# Fitting a nanobody to a PqqD chaperone

The starting design is a nanobody that sits across the strands and loops of a PqqD family peptide modification chaperone from Rathayibacter. Every structure and outcome here is a computed best guess, not a measurement.

Target sequence: MWQYSGDVAFVESAESVYCLSLIDPQGRVVLLEGSGAEIWRALPERSTEDVIARMESIVGTDVHGLQNAVSVFVEHLHALGFIVEV

Starting nanobody: QVQLQESGGGSVQAGGSLTLSCAASGYTFDELFMGWFRQAPGKENEGVAAITPDGDRTTYADSVKGRFTISRDNAKDTVYLRMNSLKPEDTAIYYCASYPVRRRARFDDTYWGQGTQVTVSS

The two are predicted to dock like this:
């Protein structure tokens, strides 16, 4: 199951999500838009499989490569330190 | 362009307290994501605390939780870091950081102050 990292502050503005992790020494803010913002909102208390299922309900099951794209994006957020697996 | 000026640094003994201030200008303050970072000699810059534009959400590094408090006064365009129970390992240059939240904000548009030294002696 995924949770937001305790090192992250985020805010929503105009359907986008702005994320800052305190562990980034350059203090970079990551902007999440579109499906990236939807994935972010779906992440708490879900597995990657549950996030994929949520995204399929939003965009449809016929979208080629959706499962892999969601998995890669989630792993990228994890590598950046924005989410943790519990 | 966001302009940031820190103040309130200095020397204290372990167990002491300091409050840092950071005055911001050049942008609508209640649209600024604000944070404090620090860099100790020979170490990489690290995040200490961050606060959302409206003050609704704060986060802290584990090493400072329960001792430091970030706050903001949007009427004075100022963010604060109240530091209690200071330890020698808190010795660092403390930097104020800001990021303008806007519909077309670019990645890596973080603005930095010049830094203020905090020294905590045994």
């Amino acid at each position: 199951m995924w949770q937001y990292s305790g090192d992250v502050a985020f805010v929503e503005s105009a359907e986008s999500v702005y994320c800052l992790s305190l562990i980034d020494p350059q203090g970079r803010v990551v902007l999440l838009e579109g499906s990236g913002a939807e994935i972010w909102r779906a992440l708490p208390e879900r597995s990657t499989e549950d996030v994929i299922a949520r995204m399929e309900s939003i965009v449809g099951t016929d979208v080629h490569g959706l499962q892999n794209a969601v998995s890669v994006f989630v792993e990228h957020l994890h590598a950046l330190g924005f989410i943790v697996e519990v | 362009q966001v302009q940031l000026q820190e103040s309130g640094g200095g020397s204290v003994q372990a167990g002491g307290s300091l409050t840092l201030s950071c005055a911001a200008s050049g942008y609508t303050f209640d649209e600024l994501f604000m944070g404090w970072f620090r860099q100790a000699p020979g170490k990489e810059n690290e995040g200490v605390a961050a606060i959302t534009p409206d003050g609704d959400r704060t986060t802290y590094a584990d090493s400072v939780k329960g001792r430091f408090t970030i706050s903001r006064d949007n009427a004075k365009d100022t963010v604060y870091l109240r530091m209690n129970s200071l330890k020698p390992e808190d010795t660092a240059i403390y930097y104020c950081a800001s990021y303008p939240v806007r519909r077309r904000a670019r990645f890596d548009d973080t603005y930095w102050g010049q830094g203020t030294q905090v020294t905590v002696s045994s």

Numbering runs sequentially along each chain, not by an antibody scheme. The binder's Phe33, in CDR1, rests on target Ala9, Phe10, Val11 and Leu20, while CDR2 covers target Asp7 to Val11 and CDR3 reaches target Tyr18 and Val29. The framework meets the target loop from Leu22 to Gly27. Each step edits the working design, the best one so far.

## The loops around target Phe10 and Tyr18

What do R57W, T59M, R102Y and A105L do together? They are predicted to be harmful. Binder Arg57 originally lies against target Phe10, and binder Thr59 against target Asp7, Val8, Ala9 and Leu22. The variant cannot be placed reliably, so the cause stays open.

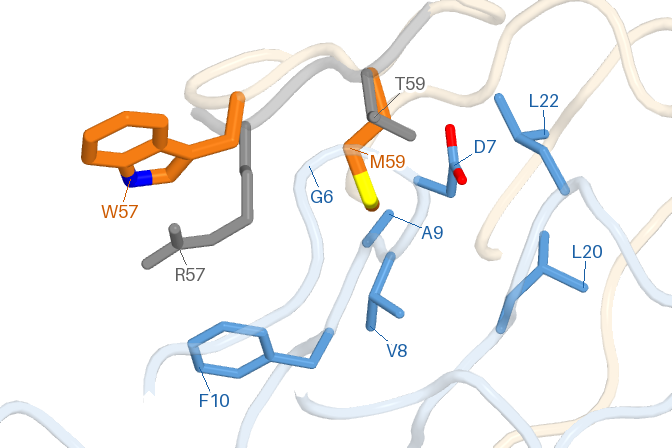
T59M and R57W, laid onto the earlier pose near target Asp7, Phe10 and Leu22, with old side chains gray, new ones orange and target residues blue. Throughout, dashed lines are the polar contacts of just the one model drawn; the text counts only contacts that most of the models share.

How about T28D, D30S, Y99I and R103F? This set scores below the working design. Of the residues replaced, only Tyr99 has substantial contacts, with target Tyr18 and Val29, but the new pose is too uncertain to blame that edit.

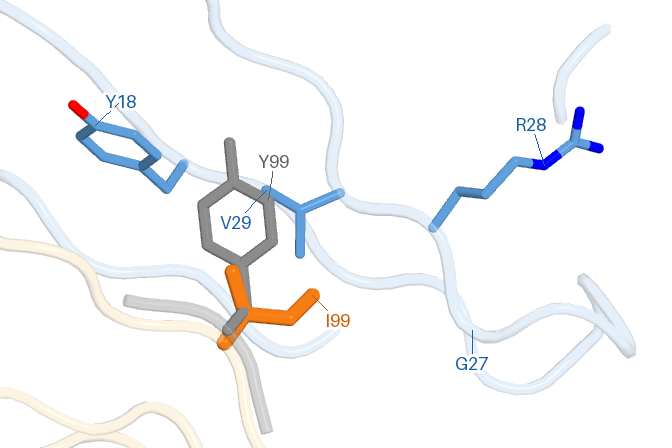
Y99I beside target Tyr18 and Val29.

What does R102W do alone? It is expected to hurt. The binder's arginine only grazes target Tyr18, and with tryptophan no dependable pose emerges, so the contacts offer no explanation.

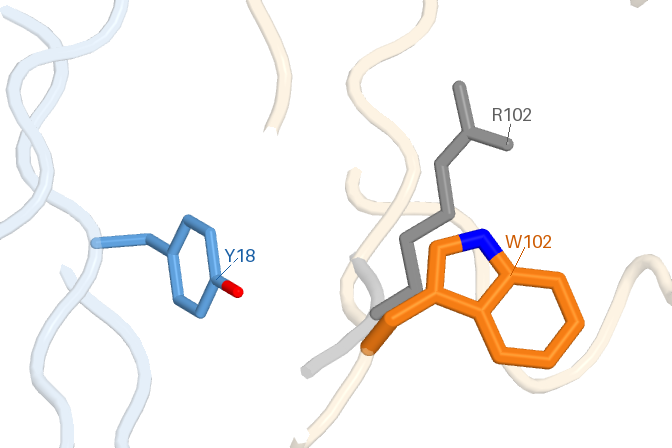
R102W beside target Tyr18.

## CDR3 along target Gly27 to Val29

Where do T52I, Y99A, D108S and D109Q lead? The variant is predicted to bind more tightly and becomes the working design. Binder Ile52 settles on target Val11, which threonine only brushed. In CDR3, Ala99 gives up target Tyr18 but keeps Val29, Ser108 gains contact with that same valine, and Gln109 has no steady partner. Better hydrophobic packing or the removal of negative charge may contribute, though no edit can be credited alone.

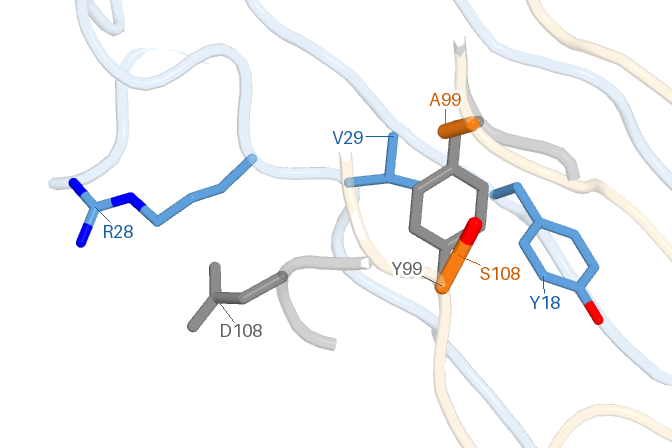
Y99A and D108S near target Tyr18, Arg28 and Val29.

What follows from T110H? It scores far below the working design. Binder Thr110 lies against target Gly27 and hydrogen-bonds to its backbone. Histidine leaves no trustworthy pose, perhaps because its ring cannot fit where the short hydroxyl side chain does.

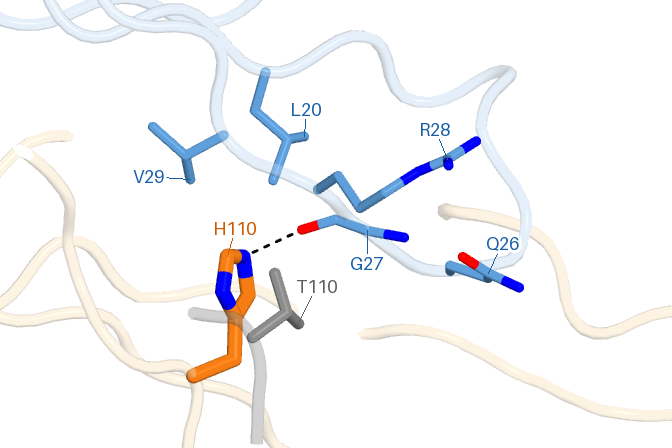
T110H near target Gln26, Gly27 and Arg28.

And P100G, in CDR3? This edit is expected to help greatly and is carried forward. The proline skims target Tyr18 and the glycine skims target Val29, so the main changes lie elsewhere. Binder Leu32, Phe33 and Val101 gain target Tyr18, Cys19 and Val29, respectively, while some packing on target Val11 and a hydrogen bond to target Val8 disappear. Glycine's flexible backbone plausibly lets the loop settle differently.

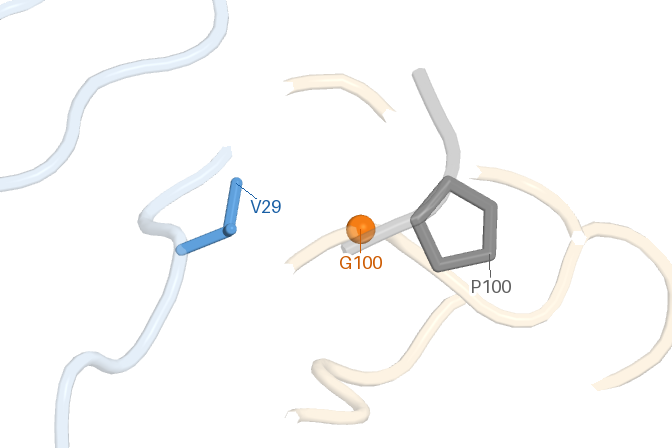
P100G beside target Val29.

What if S108D restores the original aspartate? Binding is predicted to be weaker. Binder Ser108 now nestles against target Arg28 and Val29 and hydrogen-bonds to the valine's backbone. Aspartate holds no lasting contact, despite the arginine nearby. Unlike serine, its charged side chain cannot donate a hydrogen bond and is costly to bury, which may explain the loss.

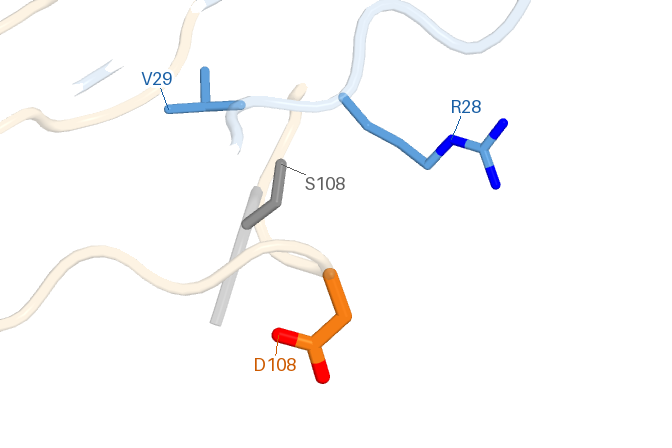
S108D beside target Arg28 and Val29.

How do D30E, P53S, V101P and S108A fare? Together they score below the working design. Binder Glu30 gains a hydrogen bond to target Ser13, but in CDR3, Pro101 loses target Val29 and Ala108 loses both target Arg28 and the backbone bond. Those losses may outweigh the gain.

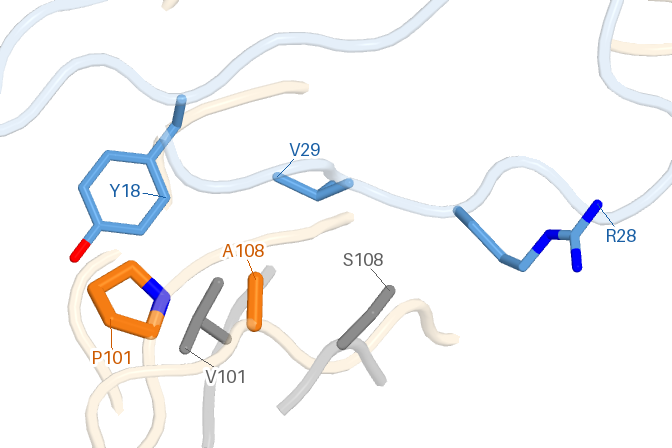
S108A and V101P near target Tyr18, Arg28 and Val29.

What comes of T28D, D54N, G100P and S108G? This step is predicted to be very harmful. The first two positions make no steady contact, while binder Gly108 loses serine's hydrogen bond and scarcely reaches target Val29. The CDR1 contacts with target Tyr18 and Cys19 also vanish, consistent with proline undoing the earlier rearrangement.

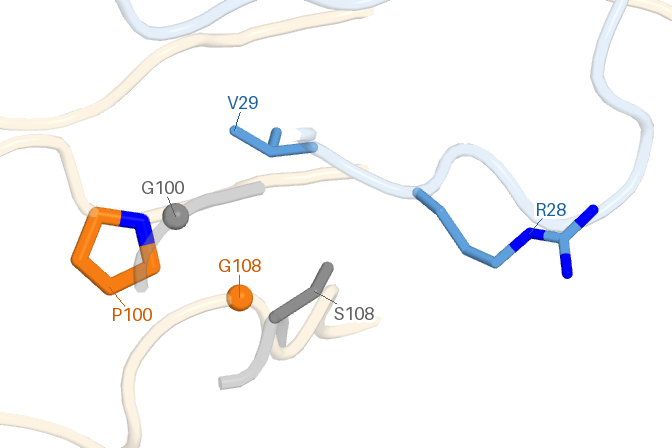
S108G and G100P near target Arg28 and Val29.

## CDR1 over the target's strands

What happens when F33W enlarges the aromatic ring? The variant is predicted to bind much more weakly. Binder Phe33 by now spans target Ala9 to Val11, Tyr18 to Leu20, and Val29. With tryptophan the complex has no reliable arrangement, suggesting too little room in this largely hydrophobic patch.

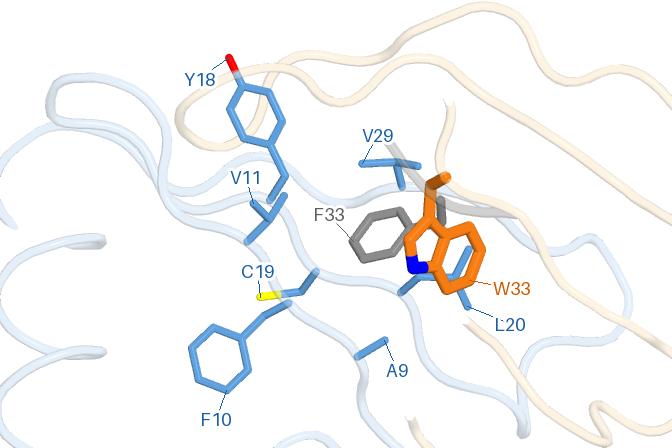
F33W, laid onto the earlier pose, among target Phe10, Val11, Tyr18 and Leu20.

And when F33L makes the side chain smaller? That is expected to hurt too, though less. Leucine retains only target Leu20, and binder Ser108 loses its backbone bond, despite new contacts elsewhere with target Val11 and Tyr18. Both edits suggest that phenylalanine's size and flat shape suit the site.

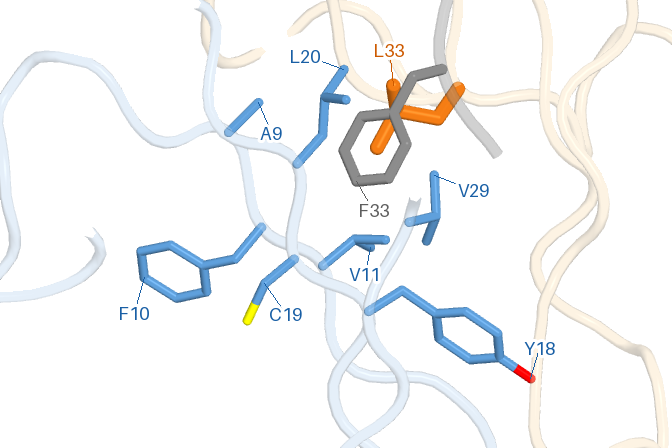
F33L among target Phe10, Val11, Tyr18 and Leu20.

What is the effect of L32W, G100L, V101I and R106H? The combination scores far below the working design. Binder Trp32 loses leucine's hold on target Val11 and Tyr18, and binder Leu100 finds no steady partner. Binder Ile101 keeps target Tyr18 but not Val29, and binder His106 lacks arginine's salt bridge to target Glu33. Any of these changes could matter.

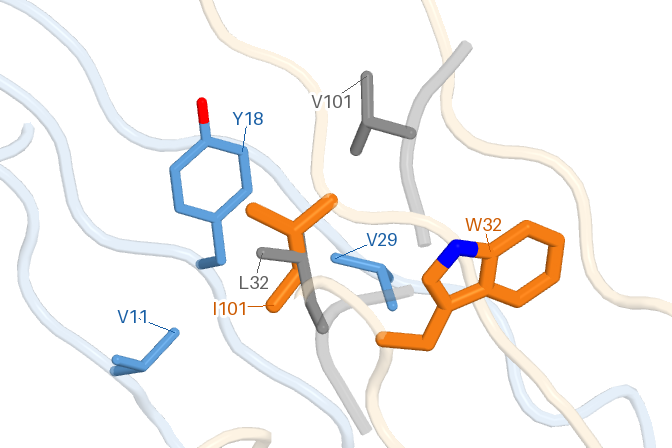
V101I and L32W near target Val11, Tyr18 and Val29.

## CDR3 between target Tyr18 and Glu33

How does V101F compare? It is predicted to be helpful and joins the working design. Phenylalanine keeps valine's contacts with target Tyr18 and Val29 and extends to target Leu31, while binder Arg103 gains a salt bridge to target Glu33. The ring probably covers hydrophobic surface beyond valine's reach.

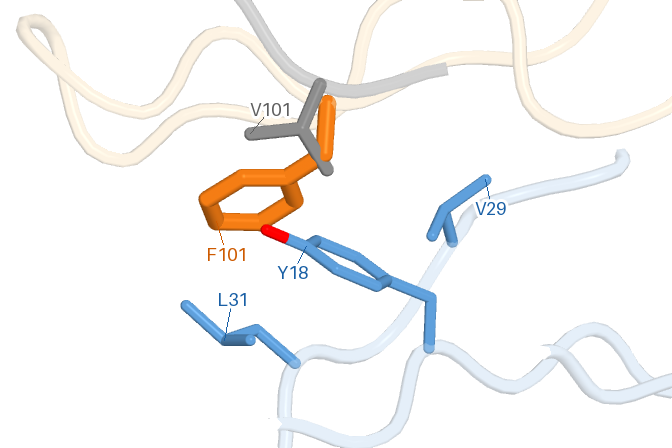
V101F against target Tyr18, Val29 and Leu31.

What about I52P, T59V, R103G and S108L? Much weaker binding is predicted. In CDR2, Val59 keeps threonine's partners and position 52 stays marginal. In CDR3, Gly103 forfeits a hydrogen bond to target Tyr18 and the bridge to target Glu33, and Leu108 reaches that tyrosine but loses the bond to target Val29. The lost polar contacts are plausible causes, though CDR1 also sheds packing.

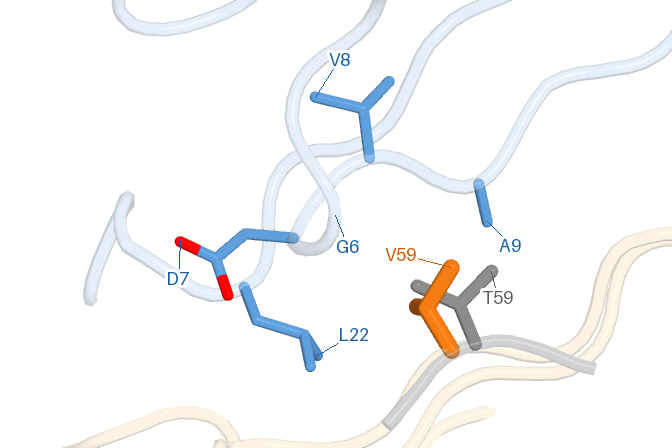
T59V near target Asp7, Val8, Ala9 and Leu22.

Does S108Y alone change things? It scores below the working design. The new tyrosine leans on target Tyr18 and Val29 without serine's hydrogen bond, and binder Phe101 loses both of those partners. The two binder rings appear to compete for one surface.

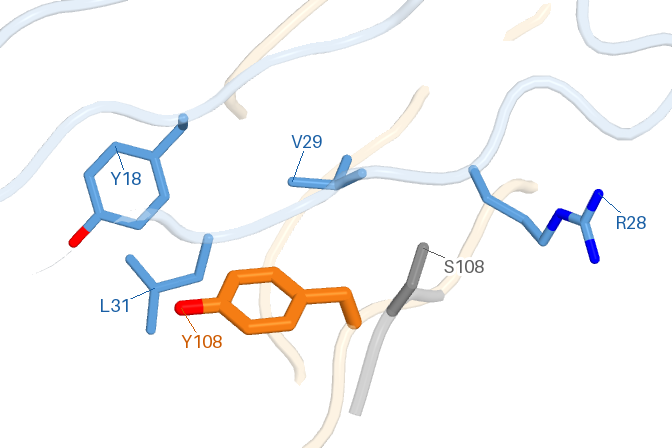
S108Y near target Tyr18, Arg28, Val29 and Leu31.

What results from A99H, G100P, R103Y and T110V? They are expected to hurt badly. Binder His99 gains a hydrogen bond to the backbone of target Gly27 as binder Val110 loses one, and binder Tyr103 keeps neither of arginine's partners. Proline may again constrain the loop, but this step cannot separate the effects.

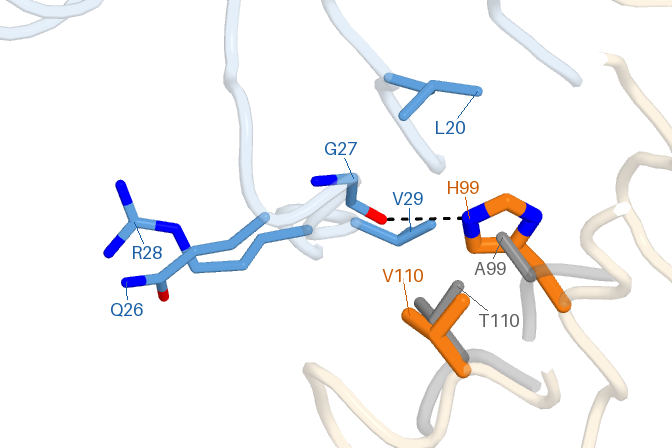
A99H and T110V near target Gln26, Gly27 and Val29.

## The interface as a whole

The best design carries T52I, Y99A, P100G, V101F, D108S and D109Q. It scores far above the start, and its interface is confidently predicted.

Final nanobody: QVQLQESGGGSVQAGGSLTLSCAASGYTFDELFMGWFRQAPGKENEGVAAIIPDGDRTTYADSVKGRFTISRDNAKDTVYLRMNSLKPEDTAIYYCASAGFRRRARFSQTYWGQGTQVTVSS

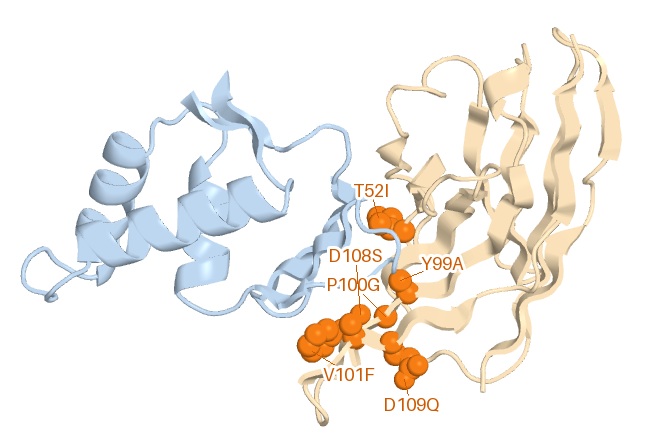
The final complex, with the target pale blue, the binder pale orange and side chains that differ from the start as orange spheres.

The predictions favor a binder that covers the target's hydrophobic strands and Val29 with Phe33 and Phe101, supported by Leu32, and that has a flexible glycine at position 100. They also favor small hydroxyl side chains at binder positions 108 and 110, which hydrogen-bond to the target backbone at Val29 and Gly27. Binder Arg103 and Arg106 pair with target Glu33, and framework Asn45 and Gly47 bond to the backbone of target Pro25 and Leu22, although no step isolates their value.

The predictions argue against tryptophan or leucine at binder position 33, proline at 100, aspartate or tyrosine at 108, tryptophan at 102 and histidine at 110. Added bulk appears to pay where it reaches new hydrophobic surface without displacing a neighbor or sacrificing a hydrogen bond.